Client: The target is Mobile mystery protein B from Pseudomonadota, possibly a single domain of it: MGVQAYRIGVELASLLGDVRYWVEHQTFPPDEIAIRFHHRLVAIHPFPNGNGRHARLAADLLIEHLGGERFSWGGGTLADVGELRARYVTVLRTADNHDIAPLLEFART

My starting antibody Fv, numbered sequentially along each chain, is: VH: EVQLVESGGGLVQPGGSLRLSCAASGFTFLDHYMHWVRQAPGKGLEWIGEINPELSASNVHEKFKDRFTISVDKAKNSAYLQMNSLRAEDTAVYYCTREEHIPGYGHVLDVWGQGTLVTVSS VL: DIQLTQSPSSLSASVGDRVTITCRASESYSYYGNDDLQWYQQKPGKAPKLLIYAANRLESGVPSRFSGSGSGTDFTLTISSLQPEDFATYYCQQRSDSWTFGQGTKLEIK

This is the structural model for those sequences.
Amino acid sequence: MGVQAYRIGVELASLLGDVRYWVEHQTFPPDEIAIRFHHRLVAIHPFPNGNGRHARLAADLLIEHLGGERFSWGGGTLADVGELRARYVTVLRTADNHDIAPLLEFART
Amino acid sequence: EVQLVESGGGLVQPGGSLRLSCAASGFTFLDHYMHWVRQAPGKGLEWIGEINPELSASNVHEKFKDRFTISVDKAKNSAYLQMNSLRAEDTAVYYCTREEHIPGYGHVLDVWGQGTLVTVSS
Amino acid sequence: DIQLTQSPSSLSASVGDRVTITCRASESYSYYGNDDLQWYQQKPGKAPKLLIYAANRLESGVPSRFSGSGSGTDFTLTISSLQPEDFATYYCQQRSDSWTFGQGTKLEIK
């Protein structure tokens, strides 16, 4: 049993606690809260496949709960290999290096 | 009133076994990872391992994996460290400590027991 | 495992002095953008006590003379005006797959 697999549950619970903290203290603007939530879900990688799809849905639901409009995620389909998916992967890697702004811009494009 | 109380330390011969207990109170036991950390006389702190009490799933540092086991008793709100094949270098004060998530910032070891002394000597 | 090296290993200081202790990590570790570095205080015969988390955040009940700073791989604990109760050993700590402590810095009264 790997250490990452062993701690997936605590990482998910901690993420929910972090999101609650961000909302209560207005640590970030609502769009950024939802996009950071999405990024963390992708980074935890709790499923074999579909982590991006699940995380995008979760972020859309969260931003709606916070009073905003759902994200457009680049304005197209991310299901297949293509230029849009390549850009999405690029902005995810940038977020992994602690720069959330390209992912935030992508989500509203 | 969050408390952790270790027990079970004592004098043991090399090659022997010992089981340490950590009784927890004042918090929801299943919500917090529990950790064991030791400190040899005059030395620094050394992490042994952790356990998710809800799942009874542990992670013990590779250095100790072949001799030490971490477990819980959910009904007694207690964690345990089973130590086998003890050596002189295992002489130390053994602490249990609670992992706490600080929302927005990370994970810490916020509550520590008083420690229990294990002496391995012939 | 991350290796944490503290400097100095020990020091002597007088009440009222400003004291700095450093911790250098062999690699950078963060909690989703926050530097995930803790400081603990341990008095003789006592368990460690959490002082600082996330590099620069004071735990509840810790006096404001304690502060933390740094980022990446280089971190500092500062005591702005040393008090008699501050003579102790200080440990930095990070986690990755395992939890790692620095070797400790013993602060003694001069």

Consultant: Every structure and binding effect here is a computed judgment of a modelled interface, not a measurement.

Client: The first step is VH H107R, in CDR-H3, where the histidine hydrogen-bonds to target S14. How does it affect affinity?

Consultant: Predicted affinity falls sharply, and the model cannot place the antibody reliably. A longer, positive side chain near target R7 may be hard to accommodate among these particular neighbours. The starting design remains the incumbent, our best so far.

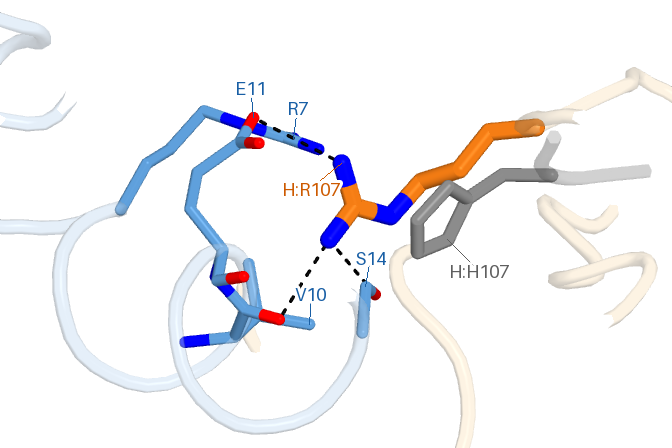
VH H107R near target R7, V10, E11 and S14, with the old side chain gray, the new one orange and target residues blue. Here and below, any dashes link polar atoms that lie close in one sampled model; the description keeps to bonds found in a majority of the models.

Client: Next is VH I51R/E99D/P103E. I51 grazes target Y6, E99 forms a salt bridge with target R7, and P103 rests against target Y21. What happens to the strength of the complex?

Consultant: It is predicted to weaken greatly, so the incumbent stays. No dependable structure emerges. A shorter acid might miss R7, and replacing proline might loosen CDR-H3, but the mutations cannot be judged separately.

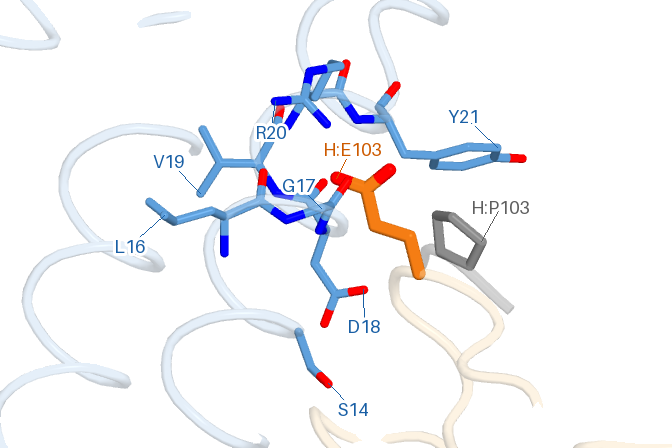
VH P103E, laid onto the earlier design's pose, near target G17, D18, R20 and Y21.

Client: How would VH S58I/H101S with VL Y31W fare against the incumbent? S58 brushes target Y6. H101 lies against target S14 and G17 and hydrogen-bonds to D18, while Y31 hydrogen-bonds to target D18 and R40.

Consultant: Likely far worse, with no trustworthy binding arrangement. Serine lacks histidine's reach and tryptophan lacks tyrosine's hydroxyl, so D18 may lose partners on both chains. That is an inference about the set, which we discard.

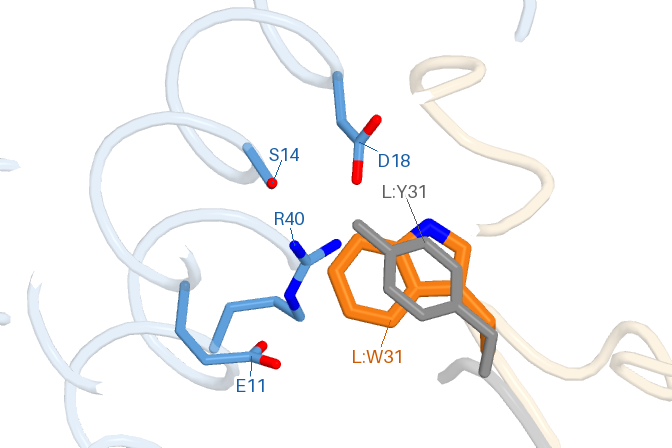
VL Y31W, laid onto the earlier design's pose, near target E11, S14, D18 and R40.

Client: Suppose we introduce VL Y32R in CDR-L1. The tyrosine hydrogen-bonds to target E11 and lies against target R40.

Consultant: Binding would probably weaken a great deal, and we keep the tyrosine. The placement becomes uncertain. An aromatic ring can lie comfortably against R40, whereas another arginine may repel it.

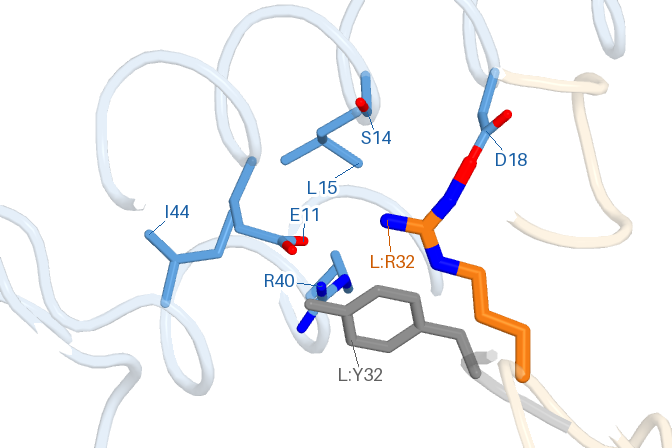
VL Y32R near target E11, L15, D18 and R40.

Client: Does the binder attach better after VH A57F/G104K with VL Y32D? A57 touches target Y6 and makes a backbone hydrogen bond with it, G104 makes one with target D18, and Y32 has the contacts just described.

Consultant: No, it is predicted to attach less well, and the incumbent holds. There is no reliable complex to inspect. Larger side chains at 57 and 104 could crowd close backbone approaches, and Y32 again loses its ring, but no single mutation can be blamed.

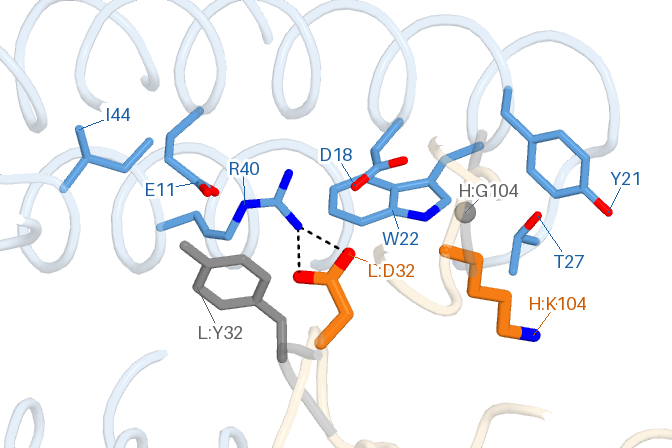
VL Y32D and VH G104K near target E11, D18, Y21, W22 and R40.

Client: Evaluate VH N59K, in CDR-H2. The asparagine sits against target Y6.

Consultant: Predicted affinity decreases, so N59 stays. The model settles on no convincing arrangement, though a compact, neutral amide plausibly fits beside Y6 better than a long, charged lysine.

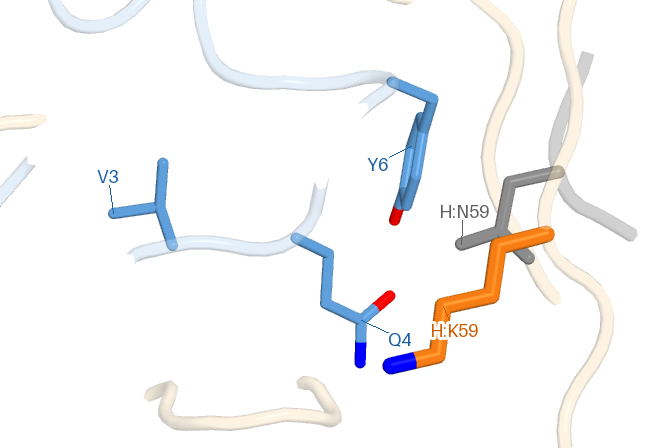
VH N59K near target V3, Q4 and Y6.

Client: What does VH H107P do to the complex? It replaces the histidine that bonds to target S14.

Consultant: It weakens it severely in the prediction and leaves the docking unresolved. Proline cannot donate that hydrogen bond and restricts the backbone, either of which could disturb CDR-H3. The incumbent is unchanged.

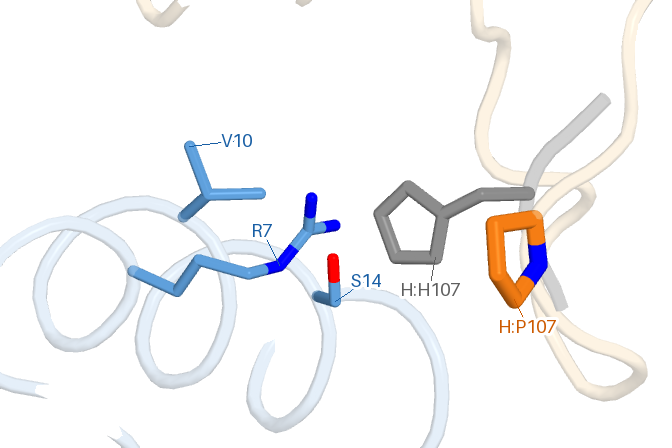
VH H107P near target R7, V10 and S14.

Client: Were the binder to carry VH E99W, replacing the CDR-H3 glutamate paired with target R7, how would it compare?

Consultant: Likely on par with the incumbent, which we retain. The salt bridge goes, as does the bond from VL Y32 to target E11, but tryptophan settles against target V10. That hydrophobic contact may offset the losses.

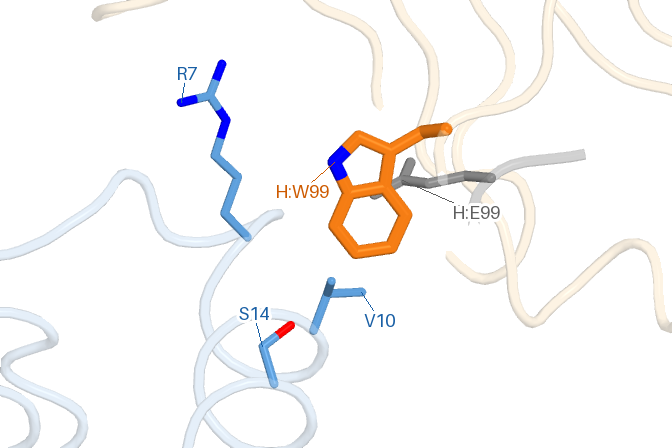
VH E99W near target R7, V10 and S14.

Client: Suppose we combine VH Y33L/H107R with VL S98L. Y33, in CDR-H1, lies against target Y6, R7 and V10, and H107 bonds to target S14. S98, in CDR-L3, has no consistent target contact.

Consultant: Binding would likely improve greatly, and this becomes the incumbent. L33 keeps the tyrosine's partners. R107 bonds to S14 and touches V10, despite lying near the like-charged R7, while L98 makes no lasting contact. VH L55 now meets target Y6 and VL S30 rests against target H98, though the VL Y32 bond to E11 disappears.

Since H107R alone is predicted to do badly, context matters. Perhaps the smaller leucine at 33 makes room for arginine, but nothing isolates the contribution of either leucine.

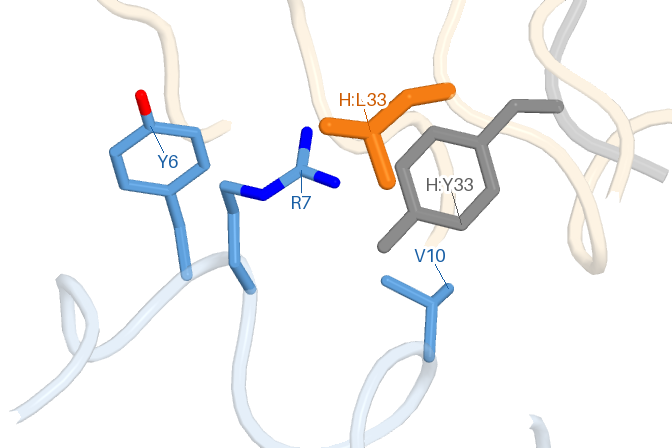
VH Y33L against target Y6, R7 and V10.

Client: From that incumbent, does VH L33P with VL G33D/R95T attach better? L33 covers target Y6, R7 and V10, G33 only skims target R36, and R95 sits near the like-charged target R7.

Consultant: No, predicted attachment is weaker, so none of these carries forward. VL D33 gains a salt bridge with R36 and VL Y31 settles against target D18. However, VH P33 retains only V10, VL T95 loses touch with the target, and the contacts of VH R107 with V10 and VL S30 with H98 vanish. The lost packing may outweigh the new charge pair.

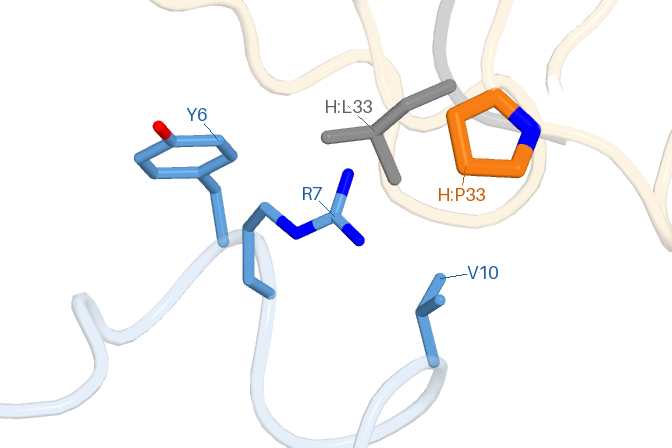
VH L33P near target Y6, R7 and V10.

Client: Evaluate VL Y29K. This CDR-L1 tyrosine has no persistent contact with the target.

Consultant: Predicted affinity increases, giving a new incumbent. Lysine makes no persistent contact either, but VL Y31 now lies against target D18 and VL Y32 against target W22, while VH R107 leaves V10. The benefit may be indirect, through a repositioned CDR-L1; the contacts do not show why lysine would cause that.

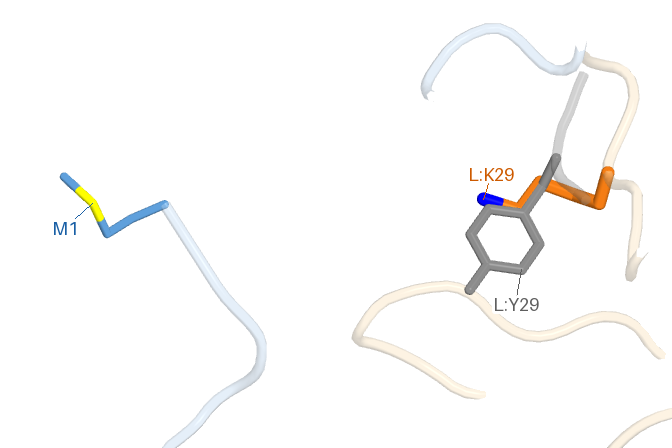
VL Y29K with target M1.

Client: What does VH N52H do to the complex? This CDR-H2 asparagine touches target Y6 and hydrogen-bonds to its backbone.

Consultant: It is predicted to weaken it greatly, so we keep N52. Histidine still touches Y6, but the backbone bond is gone, and Y6 also loses its contact with VH L33 and its hydrogen bond with VH N59. The small amide appears to hold Y6 where its other partners can reach it.

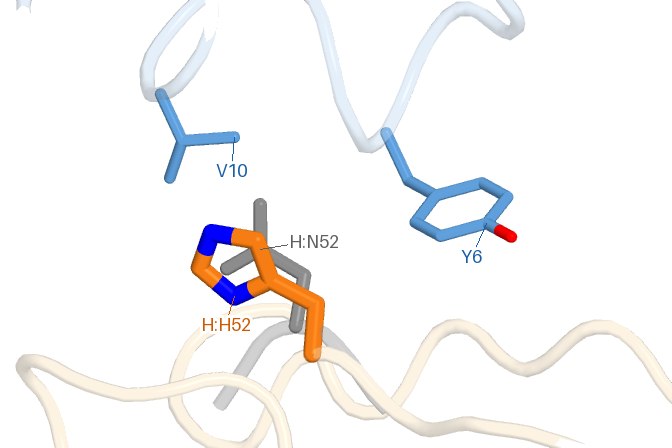
VH N52H near target Y6 and V10.

Client: How would VH H101N fare? The histidine lies against target S14 and G17 and bonds to target D18.

Consultant: Likely worse than the incumbent, which stands. Asparagine touches and bonds to S14 but misses G17 and D18, and VL Y32 leaves W22. VH R107 regains V10, and VL S30 and Y31 bond to target H98 and R40 respectively, apparently without compensating. Histidine's span along this helix seems to matter.

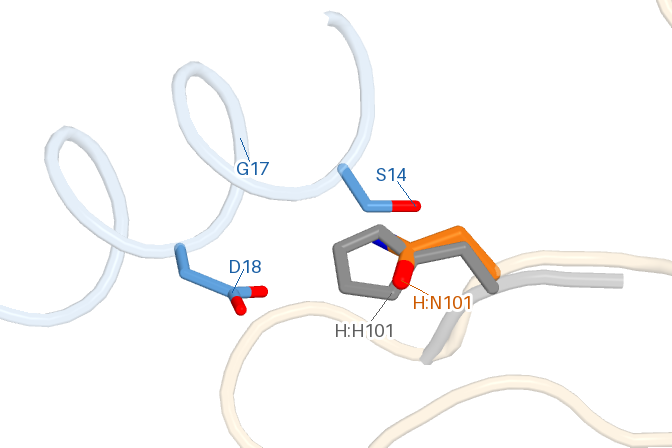
VH H101N near target S14, G17 and D18.

Client: Suppose we introduce VH E99D by itself, where glutamate forms the salt bridge with target R7.

Consultant: Binding would probably weaken, so E99 stays. Aspartate makes no stable target contact, and VH L33 loses Y6 and R7, although VL Y31 and Y32 gain hydrogen bonds to target R40. Charge without reach seems insufficient: tryptophan, in the earlier background, could at least reach V10, while aspartate offers no substitute.

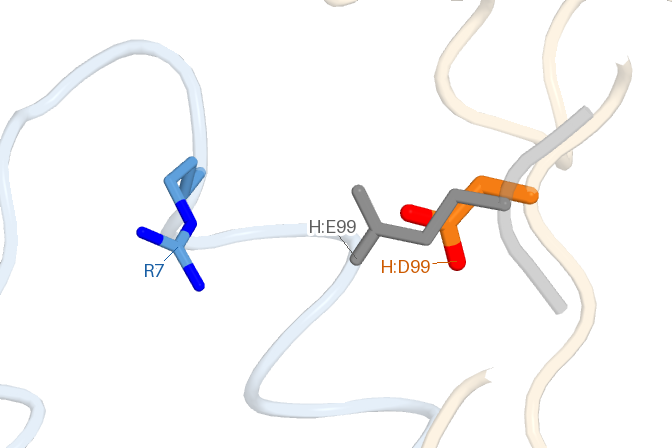
VH E99D near target R7.

Client: Which design comes out best overall?

Consultant: The one carrying VH Y33L/H107R and VL Y29K/S98L, with a confidently modelled interface and far better predicted binding than the start: VH: EVQLVESGGGLVQPGGSLRLSCAASGFTFLDHLMHWVRQAPGKGLEWIGEINPELSASNVHEKFKDRFTISVDKAKNSAYLQMNSLRAEDTAVYYCTREEHIPGYGRVLDVWGQGTLVTVSS VL: DIQLTQSPSSLSASVGDRVTITCRASESKSYYGNDDLQWYQQKPGKAPKLLIYAANRLESGVPSRFSGSGSGTDFTLTISSLQPEDFATYYCQQRSDLWTFGQGTKLEIK

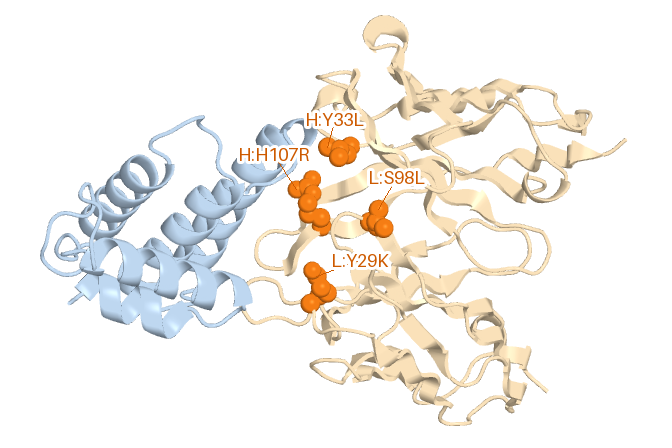
The whole final complex, with the target pale blue, the binder pale orange and side chains that differ from the start as orange spheres.

Client: What does this target want from a binder?

Consultant: The predictions favor a close fit along its helical face. Around target Y6, R7 and V10, they favor hydrophobic leucine at VH 33 and compact amides at VH 52 and 59, with VH E50 bonding to Y6 and pairing with R7. VH 99 appears to need reach, which glutamate provides toward R7.

Further along, they favor VH H101 spanning target S14 to D18, with VH G104 bonding to D18 and VH P103 and Y105 against target Y21. Arginine at VH 107 bonds to S14, but is favored only in the company of VH L33 and VL L98. The light chain supplies aromatic rings, Y31 at target D18 and Y32 at W22 and R40, while VL R95 pairs with target E11. VL K29 seems to help without direct contact.

The predictions argue against proline at VH 107, histidine at VH 52, lysine at VH 59, shorter side chains at VH 99 or 101, and arginine at VL 32. They also suggest that a new salt bridge or hydrogen bond is a poor trade when the packing around Y6 and R7 is lost.